The target is a nucleoside 2-deoxyribosyltransferase from Planctomycetota. Its site is a largely helical surface where aromatic and aliphatic side chains lie among charged ones.

Target sequence: MKIFLAGIMQGSHFGTLVHDQQYRQSLRTILEAHWPQAEVYDPFAGHANSISYSRNRAREVFLEHVDMCRRADLVIAFIPEASLGTAIEIWEAWQHGRTVVTISPMVHNWVVLLASAKVYRDQEEFQAALHSGQIDSLVKKSKTAKTD

Starting binder, an 86-residue helical miniprotein: NKKIEMLKGIAEIAEEELEEFKKNGNADYDELQFIIAILDFIIDYIDDYIKKTKSAKDKKAYKKLKKQISDVLKELEKLLKKAEKQ

Backbone model:
Amino acid sequence: MKIFLAGIMQGSHFGTLVHDQQYRQSLRTILEAHWPQAEVYDPFAGHANSISYSRNRAREVFLEHVDMCRRADLVIAFIPEASLGTAIEIWEAWQHGRTVVTISPMVHNWVVLLASAKVYRDQEEFQAALHSGQIDSLVKKSKTAKTD
Amino acid sequence: NKKIEMLKGIAEIAEEELEEFKKNGNADYDELQFIIAILDFIIDYIDDYIKKTKSAKDKKAYKKLKKQISDVLKELEKLLKKAEKQ
Repeated sequence: MKIFLAGIMQGSHFGTLVHDQQYRQSLRTILEAHWPQAEVYDPFAGHANSISYSRNRAREVFLEHVDMCRRADLVIAFIPEASLGTAIEIWEAWQHGRTVVTISPMVHNWVVLLASAKVYRDQEEFQAALHSGQIDSLVKKSKTAKTD
Repeated sequence: NKKIEMLKGIAEIAEEELEEFKKNGNADYDELQFIIAILDFIIDYIDDYIKKTKSAKDKKAYKKLKKQISDVLKELEKLLKKAEKQ
């Protein structure tokens, strides 16, 4: 099972404004405990210095992350505020029939509403849903729909 | 058309990002480069949709969105040049 952590990519508005880097570490730990064999990709873990990347390097890294979203089984997006990079990532996942769940107070944004199978207000709501098996059900439902 | 609805949402976010850069006054050079790279990528997507769509109505909508996003890109490029002088 491949999981991509969208919306915490270094070098976007997250890295310089309202991003909480401890949030990513906490989320990864919870996911790895729930799915011990899952491949959790955290774009920040490999690109801690991405805010200083050149335009060409930043484009290359972004395109790699978009490709990873297209191939993921589950994309978990953290969107505490508007982010164009994250909007593209969840849009690409949605277009390729991937399960997107979003943690965001922005419940009225068109991209969030259209791309997300479920939107959680905060990490506490996400954790409760994860432990109850709701996220597992969303992933299974998406795979069944794709075979049609 | 869900693709058009998604692009409308993306265009709206792009405009919000631009306004935040203008509001803050001290535009971050690397953040501007990153957003410009994303908008270039989005324009490539819209061009592909224009090429593939058979609907004249949808094609017109895609072209309108392309212009809207291209205008944002042009404004961001102005801000980038200003940031280079610092």

The binder's first two helices lay across the target's Phe62, Leu84, Ile88 and Trp91. All structures and outcomes here are computed predictions, untested by experiment. Each round swapped binder residues in the best design so far and was judged against it; the residues they touched are the target's.

## Round 1

Ile38Gln and Phe41Tyr changed neighbours in helix 2 that both touched the target's Phe62 and Ile88. The model suggested this variant may well bind more tightly, and it was kept. Gln38 added a hydrogen bond to the Gly85 backbone, and Tyr41 hydrogen-bonded to Arg70 and Glu92. Both apparently found polar partners while preserving their packing.

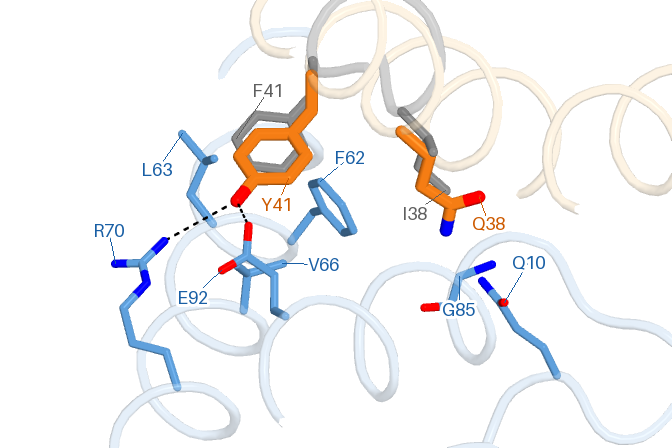
Ile38Gln and Phe41Tyr near the target's Phe62, Arg70, Gly85 and Glu92, with old side chains gray, new ones orange and target residues blue. These views use one predicted model apiece and draw its polar contacts as dashes; only those that persist from model to model count as bonds in the text.

## Round 2

Ile10Lys replaced a helix 1 contact with Trp91, and Glu77Asp shortened helix 3's salt-bridge partner for Arg55. Together they were predicted to impair binding severely and were dropped. No reliable complex emerged, plausibly because lysine brought charge into a hydrophobic patch.

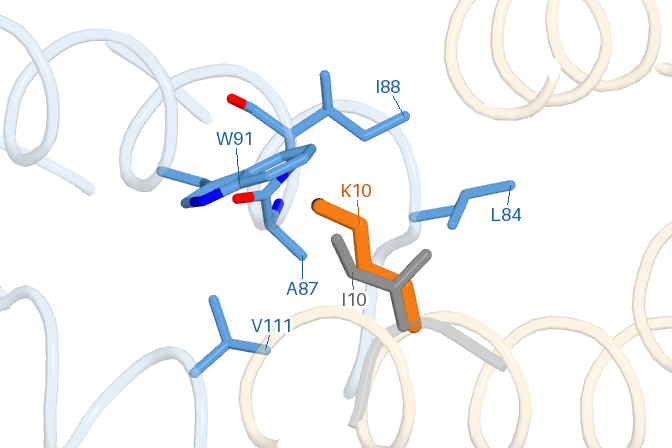
Ile10Lys, overlaid on the earlier pose, near the target's Ile88, Trp91 and Val111.

## Round 3

Met6Gln altered a residue nestled against Trp91, Trp94, Val111 and Leu114; Tyr41Lys removed the ring reaching Arg70 and Glu92. Predicted binding fell sharply, and the pair was discarded. The binder could not be placed with confidence, perhaps because both swaps sacrificed hydrophobic packing.

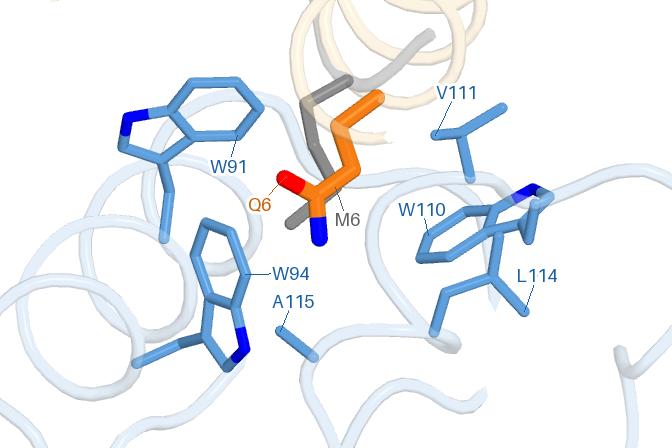
Met6Gln near the target's Trp91, Trp94, Val111 and Leu114.

## Round 4

Asp30Glu, Ile35Thr, Ala37Ile and Tyr41Met all fell in helix 2. Asp30 had hydrogen-bonded to the Tyr53 backbone, Ile35 grazed Leu84, Ala37 touched Arg59, and Tyr41 lay between Phe62 and Glu92. Predicted affinity stayed near baseline, so nothing was adopted. Positions 30 and 41 lost their hydrogen bonds, though Met41 still met Phe62 and Leu63. Either those bonds were dispensable or another swap compensated.

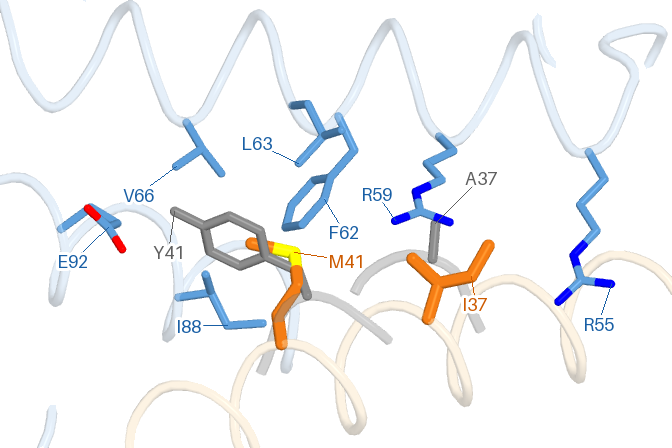
Tyr41Met and Ala37Ile near the target's Arg59, Phe62, Leu63 and Glu92.

## Round 5

Glu5Pro, Leu7Thr, Phe21Gln and Leu39Ala came together. Glu5 had brushed Trp110 and Leu114, Leu7 touched Trp91, Leu39 touched Leu84, and Phe21 had no stable partner. The variant was predicted to be far less able to bind and was rejected. Its position was unresolved; proline may have disrupted helix 1 while the smaller side chains thinned the packing.

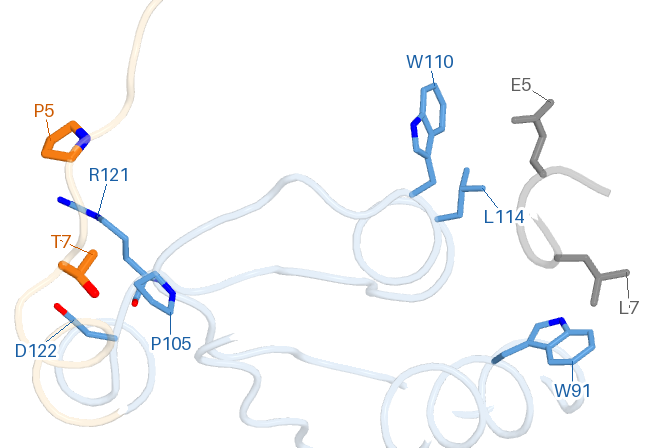
Glu5Pro and Leu7Thr, overlaid on the earlier pose, near the target's Trp91, Trp110 and Leu114.

## Round 6

The swaps were Glu17Asp, Phe34Trp, Ile35Trp and Asp40Leu. Glu17 had hydrogen-bonded to the Leu84 backbone, Phe34 lay against Tyr53, Ala58 and Val61, Ile35 grazed Leu84, and Asp40 paired with Arg55 and Arg59. The model suggested lower affinity, and the set was dropped. The hydrogen bond and salt bridges vanished, and Trp34 traded Tyr53 and Val61 for Phe62. Any of these changes could have contributed.

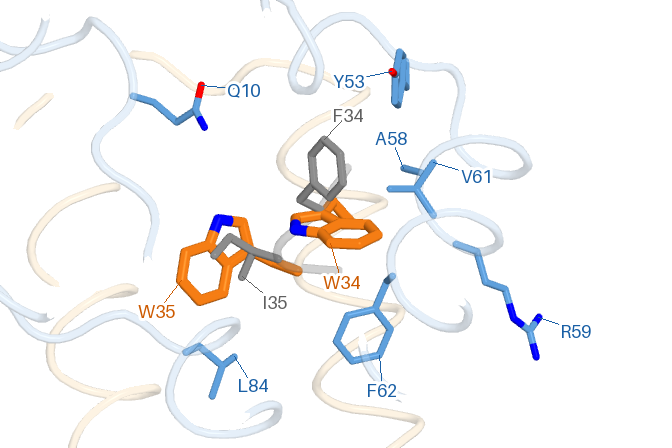
Phe34Trp and Ile35Trp near the target's Tyr53, Ala58, Val61 and Phe62.

## Round 7

Ala37Val enlarged a helix 2 residue that touched only Arg59. Taken alone, it was predicted to tighten binding and was carried forward. Valine reached Arg55, Ala58 and Phe62 as well, so its extra methyl groups probably filled a small gap.

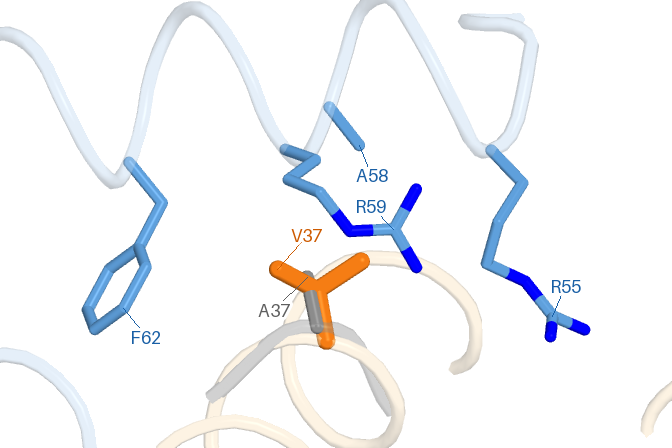
Ala37Val near the target's Arg55, Ala58, Arg59 and Phe62.

## Round 8

Glu20Val, Asp30Tyr, Val37Trp and Gln38Ile were combined. Glu20 had no stable partner, Asp30 held Ser52 and Tyr53, Val37 sat by Ala58, and Gln38 touched Phe62, Leu84 and Ile88. The set was expected to impair binding and was not kept. Val20 reached His13, but Tyr30 lost its partners, Trp37 traded Arg55 and Ala58 for Leu63, and Ile38 retained only Leu84. The bulky tryptophan may have unseated helix 2.

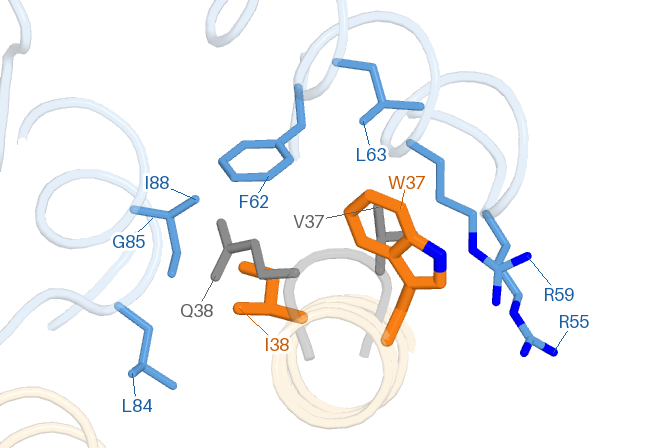
Val37Trp and Gln38Ile near the target's Arg59, Phe62, Leu84 and Ile88.

## Round 9

Ile13Asn changed a helix 1 residue touching Ala82, Ser83, Leu84 and Asn109, while Val37Trp again enlarged the residue beside Ala58. Predicted binding was reduced, and both were discarded. Asn13 hydrogen-bonded to Asn109 but lost its packing, and the binder's Gly9 lost its backbone bond to Asn109. Trp37 shifted as before, so either swap could have been responsible.

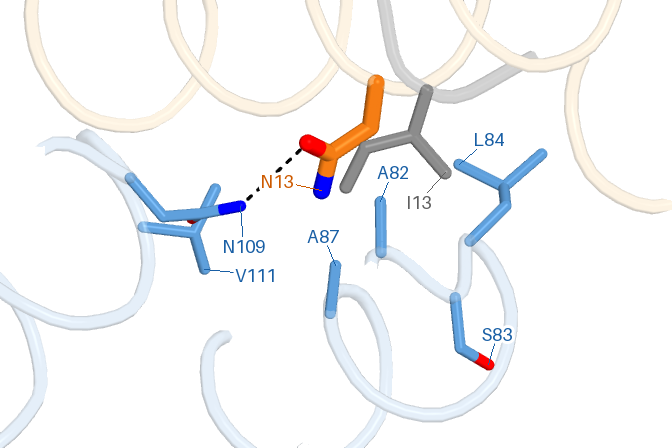
Ile13Asn near the target's Ala82, Ser83, Leu84 and Asn109.

## Round 10

Glu17Ser and Glu20Ala trimmed helix 1, where Glu17 had bonded to the Leu84 backbone and Glu20 had no lasting contact. Computed affinity remained about at baseline, and neither was adopted. Neither new residue engaged the target steadily, suggesting that Glu17's hydrogen bond contributed little.

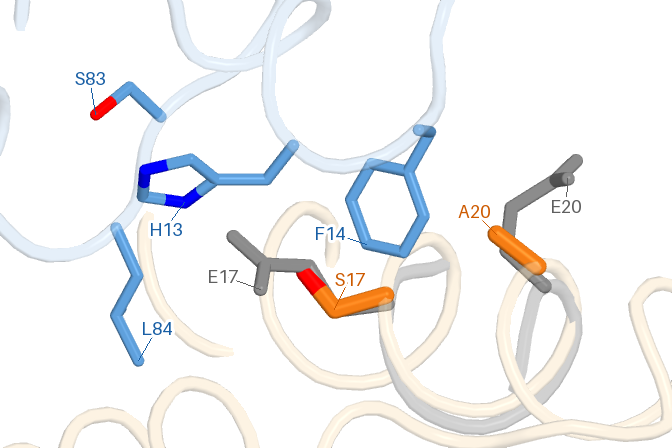
Glu17Ser and Glu20Ala near the target's His13, Phe14, Ser83 and Leu84.

## Round 11

This round made Leu7Lys, Phe21Met, Gln38Arg and Leu80Val. Leu7 had touched Trp91, Gln38 sat among Phe62, Leu84 and Ile88, Leu80 skimmed Arg55, and Phe21 lacked a regular partner. The variant was expected to be much less able to bind and was rejected. No dependable arrangement was found, possibly because positions 7 and 38 now pressed charges against hydrophobic surfaces.

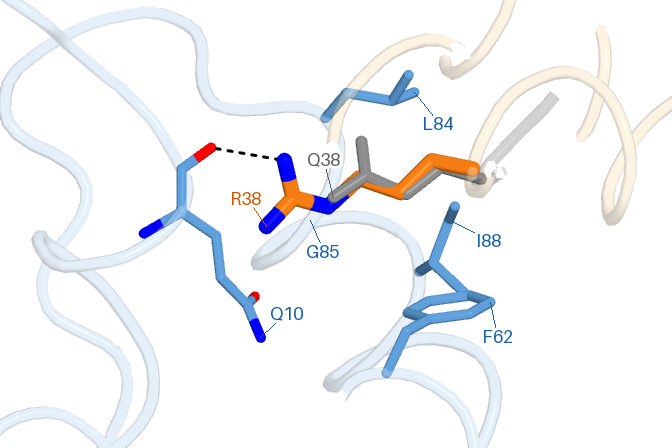
Gln38Arg near the target's Phe62, Leu84, Gly85 and Ile88.

## Round 12

Lys23Asn changed a residue with no firm contact, and Glu31Ala one that grazed His13. The model left affinity about where it was, so neither was kept. Ala31 touched Gly11 and the binder's Phe21 met Ser12, but these peripheral contacts seemed to add little.

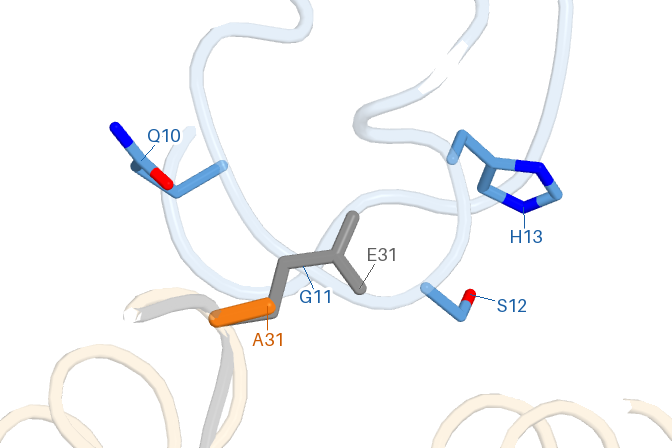
Glu31Ala near the target's Gly11, Ser12 and His13.

## Round 13

Ile10Tyr enlarged the residue against Trp91, and Glu20Pro replaced one without a stable partner. The variant was predicted to bind about as tightly and was set aside. Tyr10 spread across Leu84, Ala87, Ile88, Trp91 and Val111, and Pro20 touched Phe14. Proline's cost to the helix may have offset the wider packing.

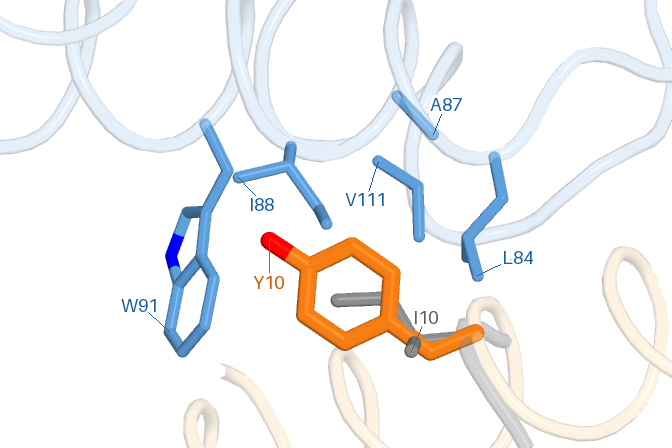
Ile10Tyr near the target's Leu84, Ala87, Ile88, Trp91 and Val111.

## Round 14

Ile10Met revisited the Trp91 contact, while Gln33Ile replaced a residue hydrogen-bonded to Arg55 and the Tyr53 backbone. The pair was predicted to improve binding and was adopted. Met10 added Ala87, Ile88 and Val111, whereas Ile33 merely leaned on Arg55. Flexible, nonpolar methionine plausibly suited this patch, though its effect was not isolated.

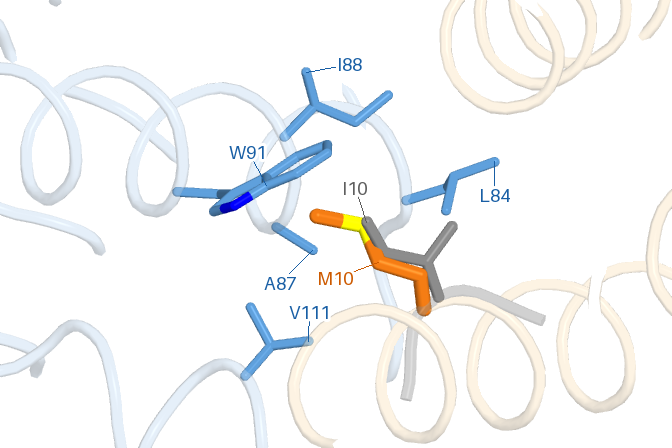
Ile10Met near the target's Ala87, Ile88, Trp91 and Val111.

## Round 15

Lys2Asp, Glu5Leu, Tyr45Arg and Tyr49Phe came together. Lys2 had touched Trp94, Glu5 brushed Trp110 and Leu114, and both tyrosines rested on Trp91, with Tyr45 also bonding to Glu92. Predicted binding improved, and all were carried forward. Leu5 now packed against Trp110 and Leu114, Asp2 and Phe49 kept their partners, and Arg45 made only glancing contact. The new hydrophobic packing was a possible, unproven, source of the gain.

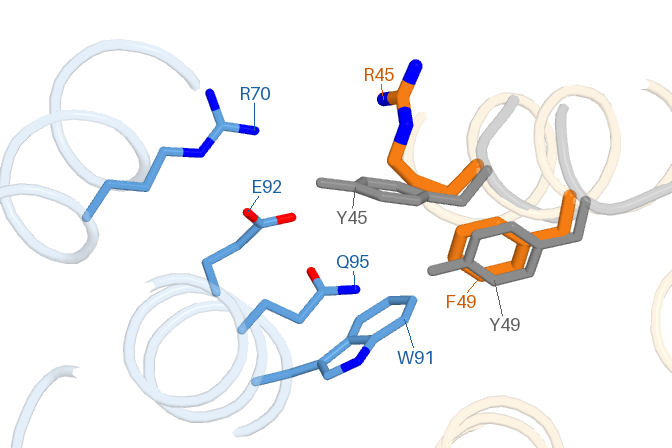
Tyr45Arg and Tyr49Phe near the target's Trp91, Glu92 and Gln95.

## Round 16

Ile13Glu altered the residue lying against Ala82, Ser83, Leu84, Met106 and Asn109; Asp40Glu lengthened one now only skimming Arg55 and Arg59. The pair lowered predicted affinity and was dropped. Glu40 formed salt bridges with both arginines, and Glu13 bonded to Asn109, but most of Ile13's packing and the binder's Gly9 backbone bond disappeared. As in round 9, polarity at position 13 seemed costly.

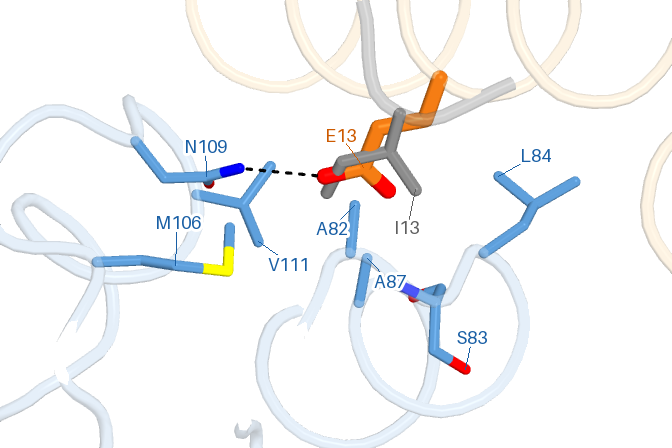
Ile13Glu near the target's Ala82, Leu84, Met106 and Asn109.

## Round 17

Glu31Ala was tried alone, replacing a residue that grazed Ser12 and His13. The variant was predicted to be about as able to bind and was not adopted. Ala31 again touched Gly11, and other binder residues met Ser12 and His13, reinforcing the impression that this loop offered little.

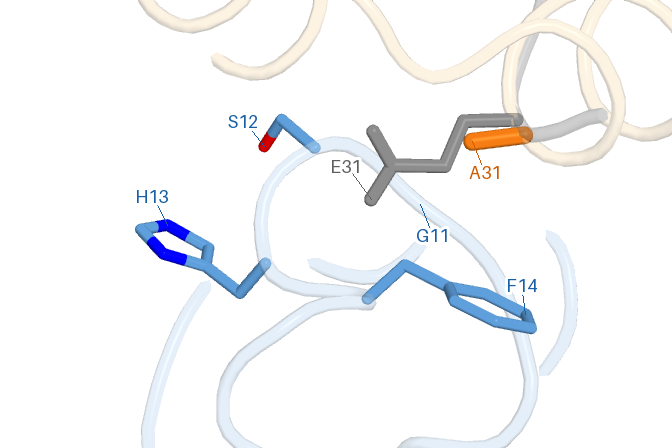
Glu31Ala near the target's Gly11, Ser12, His13 and Phe14.

## The resulting design

The best design came from round 15 and was predicted to bind far better than the start, with a confidently modelled interface. It carried Lys2Asp, Glu5Leu, Ile10Met, Gln33Ile, Ala37Val, Ile38Gln, Phe41Tyr, Tyr45Arg and Tyr49Phe.

Final sequence: NDKILMLKGMAEIAEEELEEFKKNGNADYDELIFIIVQLDYIIDRIDDFIKKTKSAKDKKAYKKLKKQISDVLKELEKLLKKAEKQ

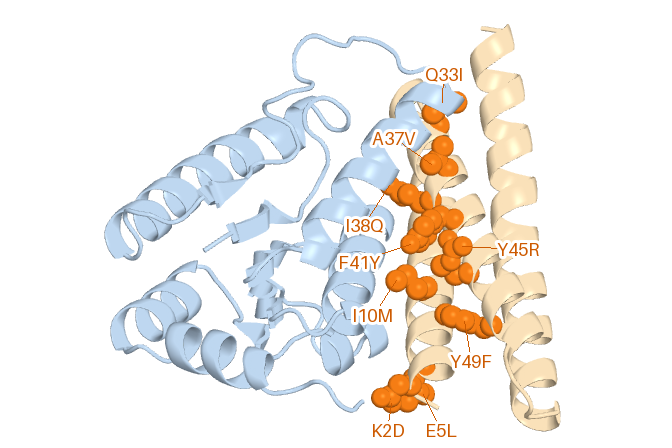
The final complex, with the target pale blue, the binder pale orange and side chains differing from the start as orange spheres.

## What this target wants

The predictions favored nonpolar side chains at binder positions 5, 6, 10 and 13, covering the target from Trp110 and Leu114 through Trp91 to Leu84. In helix 2, they favored a small branched valine at 37, the only gain traced to a single swap. Glutamine at 38 and tyrosine at 41 together combined packing on the target's Phe62 with hydrogen bonds, although a variant with methionine at 41 was tolerated. Binder positions 17, 20, 23 and 31 appeared forgiving.

The predictions disfavored variants with positive charge at binder positions 7, 10, 38 or 41, polar residues at 6 or 13, tryptophan at 37, or proline at 5. These always came with other swaps, so each warning remains an inference.